Designing a minibinder against a Paenibacillus melissococcoides transcriptional regulator

The target is a transcriptional regulator from Paenibacillus melissococcoides, possibly a single domain of it.

Target sequence: MIYVDESTVKVGKVVLPGLFKSLEIKEDARVEEQEIEGKAARPKQATGYEDAKVTLELILEDGPKLTKLQKLAVIQKLFRKPGQARPVMHTIVNEHTAARGISKVIFKNLVTKEQSKNSAMTVSIEFWQYGTVKIVASKKSSKKKE

Starting binder, 72 residues: HDEERDKRLREADKRFLESMLAALQEWLEEAEREMEEAKKGGDEEEAEEAREMKEEIEAMMGLFEDFLKALD

Here is the predicted structure of the unmutated complex.
Amino acid sequence: MIYVDESTVKVGKVVLPGLFKSLEIKEDARVEEQEIEGKAARPKQATGYEDAKVTLELILEDGPKLTKLQKLAVIQKLFRKPGQARPVMHTIVNEHTAARGISKVIFKNLVTKEQSKNSAMTVSIEFWQYGTVKIVASKKSSKKKE
Amino acid sequence: HDEERDKRLREADKRFLESMLAALQEWLEEAEREMEEAKKGGDEEEAEEAREMKEEIEAMMGLFEDFLKALD
Repeated sequence: MIYVDESTVKVGKVVLPGLFKSLEIKEDARVEEQEIEGKAARPKQATGYEDAKVTLELILEDGPKLTKLQKLAVIQKLFRKPGQARPVMHTIVNEHTAARGISKVIFKNLVTKEQSKNSAMTVSIEFWQYGTVKIVASKKSSKKKE
Repeated sequence: HDEERDKRLREADKRFLESMLAALQEWLEEAEREMEEAKKGGDEEEAEEAREMKEEIEAMMGLFEDFLKALD
């Protein structure tokens, strides 16, 4: 039996190290309720979309020539290079993000978990879609469209 | 079972290392452009910093090439 359970994630030019564990992509529409004085009903106003969030989990293990910590050090440099004051945009290439129209991200969160009974390390990475501008709702109404 | 996991690990490491060489090549080209631009602008300190970065990138490329060969 052959397990084909690989989802390669490339960030910039780097194919992320480690064994694929899981990928989650979350998108939310931003919908606000408005309170109208004297009315019980609360109409909704769509104001845009939240940044998409991509959560990736990887398993890092020692290989013959590469340790899990060496692999982690590269992920750390992608997250934050020495001297980098703020997150930068990266391209992301993966079949699932591509299907969701996500190609540019920033690293939002990097979590590592080491357990005494497990030689493998879990790395959890959260990316946020880059380039989404928060839109302050100023539309007066929805126009009927084409 | 263990053989399949070892194969997955070796393949993942190989893809990672091959991509690192490509990333380092791109960084080398950028450092060379920055060095050339600094020389044209007469900024000796910036040109020297770019040259030092180029040398560091070249050393990393050699190291990663050795790691990739060791995976075979």

The site on the target spans loop residues G12 to P17, E61 to L66 and K81 to G83, plus helical residues Q70, K71, V74, K77 and L78. The binder faces it with two helices. All structures and binding outcomes here are computed, not measured. Each trial mutates the parent, the best design so far. Mutations always belong to the binder.

Trial 1 is D13A+A23K. In helix 1, D13 forms a salt bridge with target K71, while A23 grazes target K13 and V14. Predicted affinity declines sharply. No reliable pose emerges. Removing an acid and adding a lysine may both be poorly suited to this lysine-rich surface.

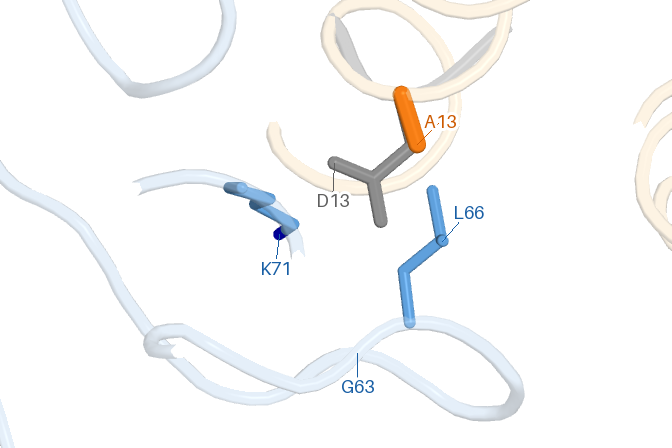
D13A laid onto the parent's pose near target G63, L66 and K71, with the old side chain gray, the new one orange and target residues blue. Here and below, any dashes link polar atoms that lie close in one sampled model; the text follows the consensus of the predictions, so the two can differ.

Trial 2 is L9F+A12Y+R15M+A70V. L9 rests on target E61 and A70 on target K65, while A12 brushes target G18 and R15 brushes target T8 and V15. Predicted affinity falls far below the parent's. The model cannot place the binder confidently. The new rings might crowd helix 1 off the surface, though no mutation can be singled out.

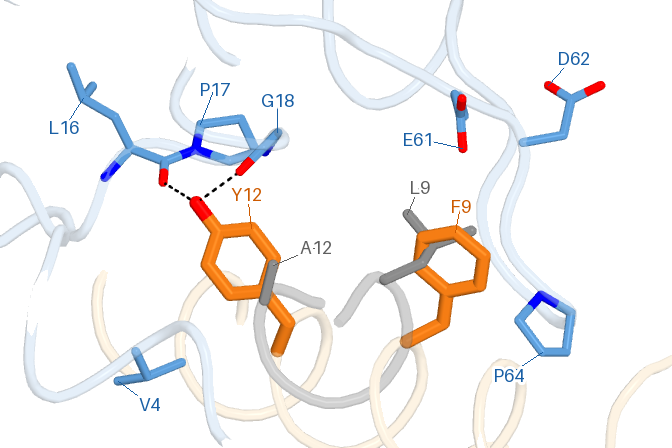
L9F and A12Y near target P17, G18, E61 and P64.

Trial 3 is R15Y+F16Q. R15 lies at the interface's edge, whereas F16 sits among target V14, P17, L66 and V74. The pair is predicted to be strongly unfavorable. The pose becomes uncertain, plausibly because a polar glutamine cannot replace a ring in that hydrophobic patch.

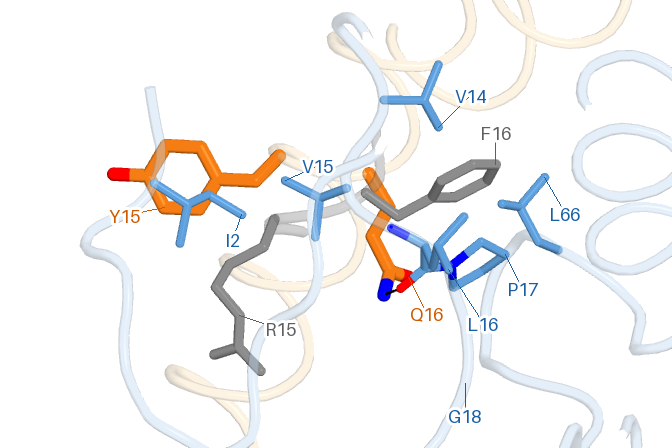
F16Q and R15Y near target V14, V15, P17 and L66.

Trial 4 is R15L+S19L. Beside the peripheral R15, S19 packs against target V14 and V15 and hydrogen-bonds to the V15 backbone. The computed effect on binding is very detrimental. There is no dependable pose. Leucine cannot make that side-chain hydrogen bond, which may contribute.

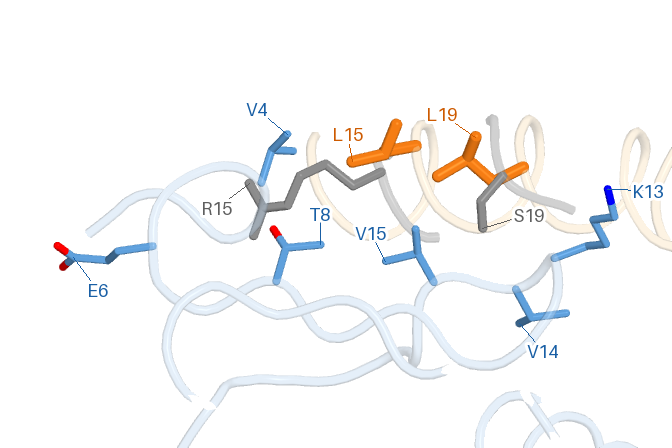
S19L and R15L near target T8, K13, V14 and V15.

Trial 5 is D13N+F16N, changing the partner of target K71 and the ring that covers target V14, P17, L66 and V74. Carrying these mutations, the binder is predicted to be severely impaired. It finds no convincing placement. Losing the charge, the hydrophobic cover or both could explain this.

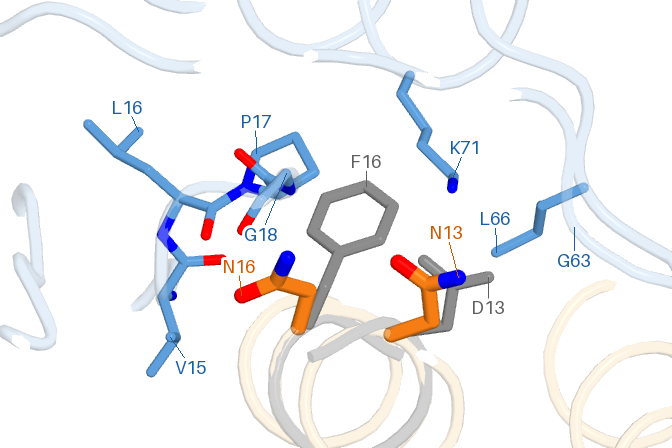
F16N and D13N laid onto the parent's pose near target P17, L66 and K71.

Trial 6 is R5K+R8H+L9M+S19N. R5 and R8 lie against target L19, R5 also forms a salt bridge with target E61, L9 touches that same glutamate, and S19 bonds to the target V15 backbone. The model suggests that this variant binds far worse. Without a trustworthy pose, the cause remains open.

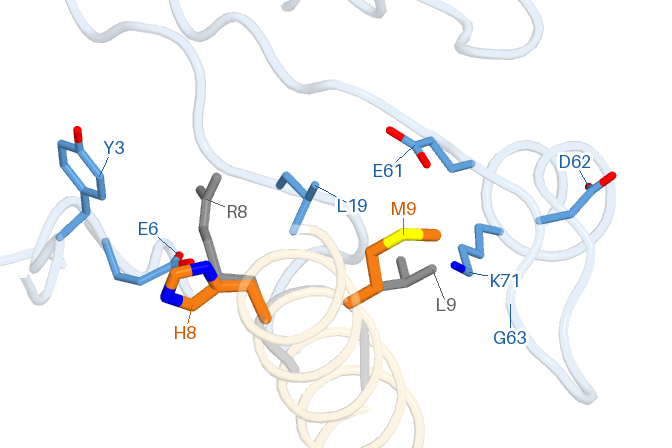
L9M and R8H laid onto the parent's pose near target L19, E61 and G63.

Trial 7 is R5K alone, at the arginine touching target L19 and E61. Predicted affinity holds steady. Lysine keeps both the packing and the salt bridge, so either positive side chain seems adequate, and R5K alone is unlikely to explain trial 6. The starting design remains the parent.

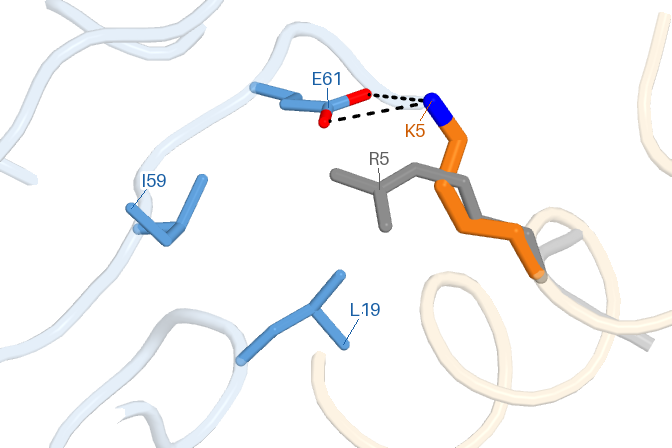
R5K near target L19, I59 and E61.

Trial 8 is F67Y, in helix 2, where the phenylalanine leans on target L66. Predicted affinity rises relative to the parent. Tyrosine retains that contact, adds packing on target K65 and hydrogen-bonds to its backbone. A ring with a polar tip probably suits this partly polar edge. Binder W27 also reaches target L78, and binder E56 and M60 reach target K77. F67Y is carried forward.

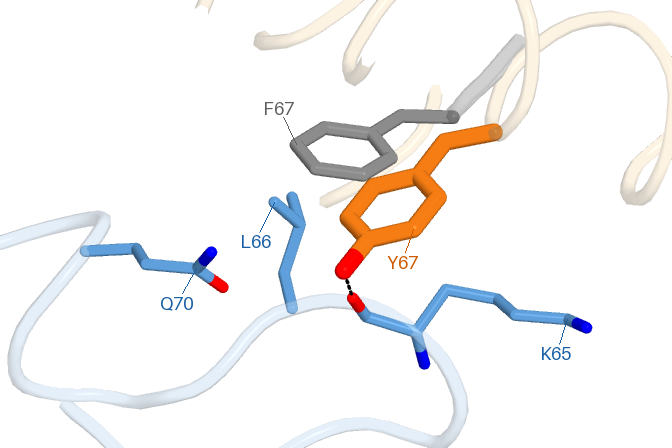
F67Y near target K65, L66 and Q70.

Trial 9 is L9M+A12S+S19Q+M20F. In this parent, L9 touches target L19, A12 skims target G18 and L19, S19 bonds to the target V15 backbone, and M20 covers target V14 and V74. The set is predicted to be favorable. M9 shifts to target G63 and P64, S12 makes no lasting contact, Q19 preserves the backbone bond, and F20 extends to target K77. Fuller hydrophobic packing may account for the gain, even though binder Y67 lets go of target K65. All four mutations are kept, with the credit unresolved.

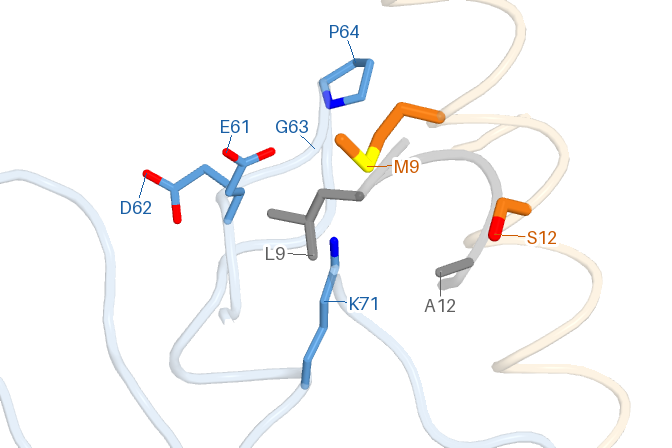
L9M and A12S, with the old binder laid onto the new pose, near target E61, G63 and P64.

Trial 10 is A70P, at a binder loop residue in marginal contact with target K65. The modelled effect on binding is strongly detrimental. No credible pose remains. Proline restricts the backbone and removes its amide hydrogen, which may disturb how the binder's tail lies.

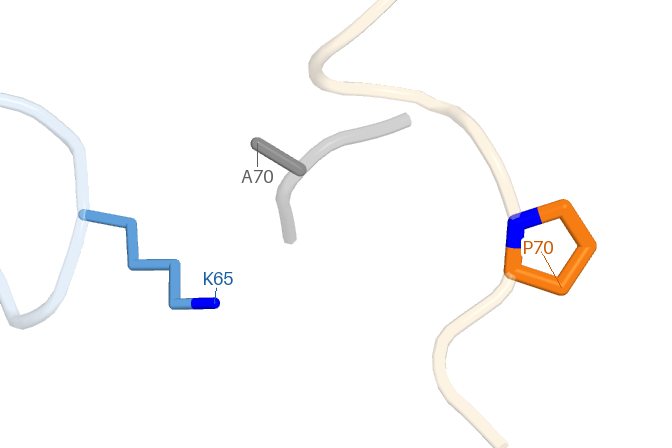
A70P laid onto the parent's pose beside target K65.

Trial 11 is A23E+M53I. A23 rests against target K13, and M53, in helix 2, against target P82 and G83. With these mutations, the binder is improved in predicted binding. E23 hydrogen-bonds to the target K13 backbone, while I53 keeps the methionine's contacts. The new bond is a plausible reason, although isoleucine may also fit better. This variant becomes the parent.

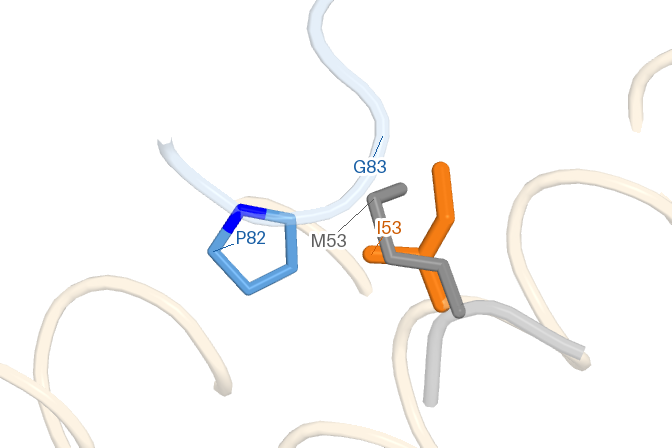
M53I near target P82 and G83.

Trial 12 is W27D. This helix 1 tryptophan spreads across target K77, L78, K81 and P82. The variant is expected to bind much worse. Aspartate forms a salt bridge with target K81 but gives up the packing, and binder M9, F16 and Q19 each lose a contact. An exposed charge pair apparently cannot replace a broad ring lying over leucine, proline and the aliphatic stems of lysines.

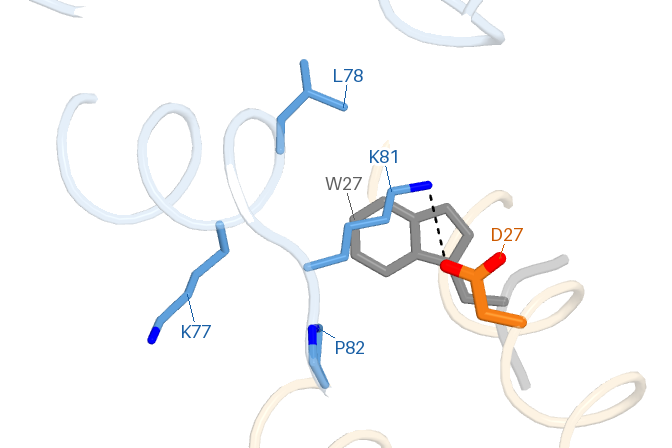
W27D near target K77, L78, K81 and P82.

Trial 13 is Q19F+E30K. Q19 packs on target V14 and V15 and bonds to the V15 backbone, while E30 forms a salt bridge with target K81. Computed affinity drops steeply. F19 keeps only the V15 packing, and K30 just brushes target Q84. Either lost polar interaction could matter, as could bringing a positive charge near target K81.

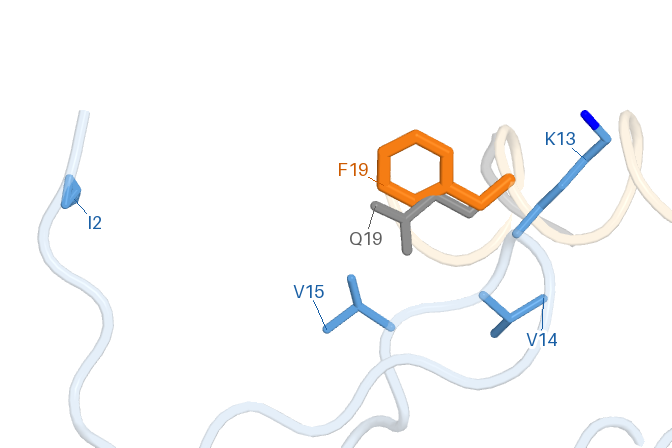
Q19F near target K13, V14 and V15.

Trial 14 is Q19A+I53F, changing that same glutamine and the isoleucine on target P82 and G83. Predicted affinity ends up far below the parent's. A19 touches only target V14, without the hydrogen bond, and F53 touches only target G83. Alanine is probably too short and nonpolar, and the ring may fit the target's proline turn poorly.

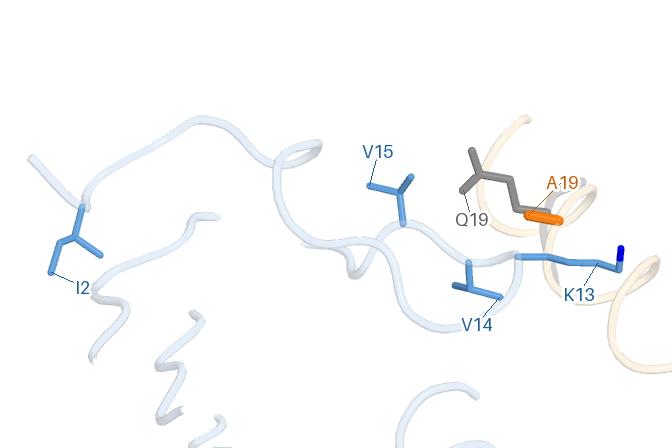
Q19A near target K13, V14 and V15.

Trial 15 is E56M+L71D. E56, in helix 2, pairs with target K77 and touches P82, while L71, in the tail, rests on target K65. The prediction for this pair is highly unfavorable. The pose is unresolved. Losing the salt bridge or the leucine's packing could be responsible, and adding an acid near target K65 does not rescue the design.

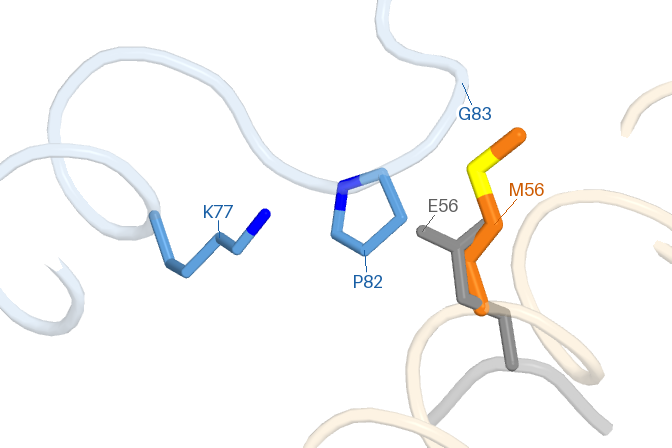
E56M near target K77, P82 and G83.

Trial 16 is F16A+L71N. F16 now contacts target V14, P17, L66, K71 and V74, and L71 lies on target K65. The predicted effect on binding is severely detrimental. The binder has no reliable placement. Alanine would leave the hydrophobic patch uncovered, in line with the other replacements of F16, though none tests that position alone.

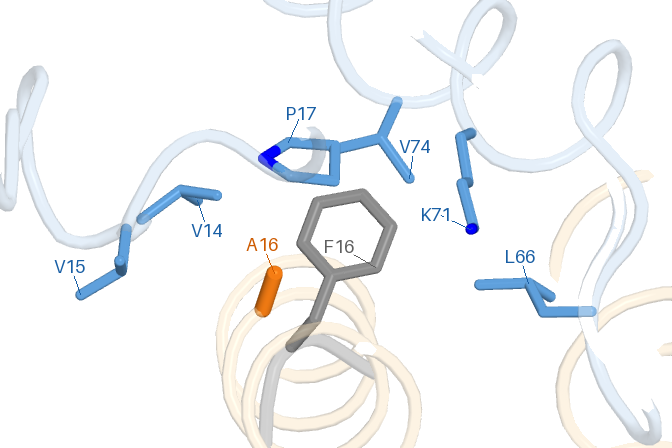
F16A near target V14, P17, L66, K71 and V74.

Trial 17 is Q19E+A22E. Q19 holds target V14 and V15, and A22 packs against target K13. Carrying these mutations, the binder is essentially unchanged in predicted binding. E19 preserves the packing and backbone bond, while E22 only grazes target K13. Position 19 seems to accept either an amide or an acid of this length. The parent is retained.

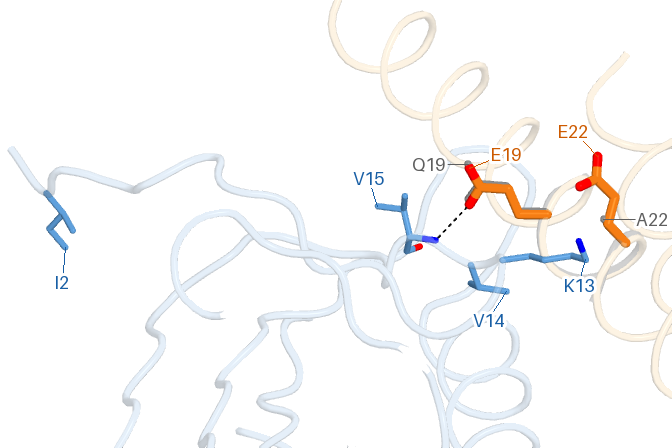
Q19E and A22E near target K13, V14 and V15.

Trial 18 is K14I+M60L. K14, in helix 1, has no stable target contact, and M60, in helix 2, touches target K77 and P82. The model suggests that this variant binds better. I14 packs on target K65, and L60 keeps only target K77. Binder D13 gains a hydrogen bond to the target K65 backbone, while binder L71 leaves that residue and binder R10 comes close to its like charge. Replacing a lysine with a hydrophobic partner for target K65 may help, but the mutations are not tested separately. Both are kept.

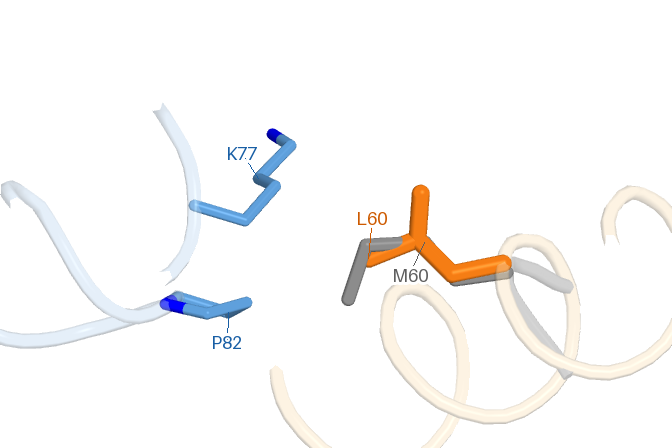
M60L near target K77 and P82.

The best design overall is that of trial 18, carrying L9M+A12S+K14I+S19Q+M20F+A23E+M53I+M60L+F67Y. It has a confidently modelled interface and is predicted to bind far better than the start.

Final sequence: HDEERDKRMRESDIRFLEQFLAELQEWLEEAEREMEEAKKGGDEEEAEEAREIKEEIEALMGLFEDYLKALD

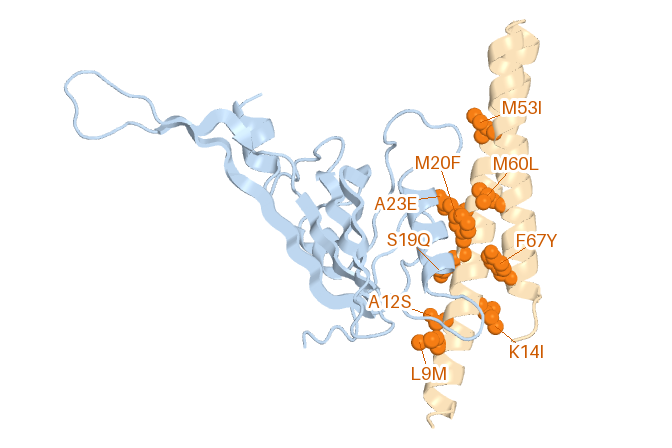
The final complex, with the target pale blue, the binder pale orange and side chains that differ from the start as orange spheres.

The predictions favor large hydrophobic side chains along helix 1: binder F16 and F20 over the patch around target V14 and V74, and binder W27 across target K77, L78, K81 and P82. The tryptophan has the most direct support, since it is tested alone. Aliphatic residues at binder positions 14, 53 and 60 extend the packing to target K65, P82 and K77, respectively.

Around this core, the favored designs use acids at binder positions 13, 30 and 56 to meet target K71, K81 and K77, respectively, and a basic residue at position 5 for target E61. Polar side chains satisfy the target's exposed backbone, with binder Q19 or E19 bonding to V15 and binder E23 to K13. Tyrosine is preferred to phenylalanine at binder position 67, where it ends up packing on target L66 and hydrogen-bonding to target Q70.

The predictions argue against trading W27 for aspartate or placing proline at binder position 70. On evidence from combined mutations only, they also disfavor small or polar residues at position 16, nonpolar residues at position 19, and removing or reversing the acids that pair with the target's lysines.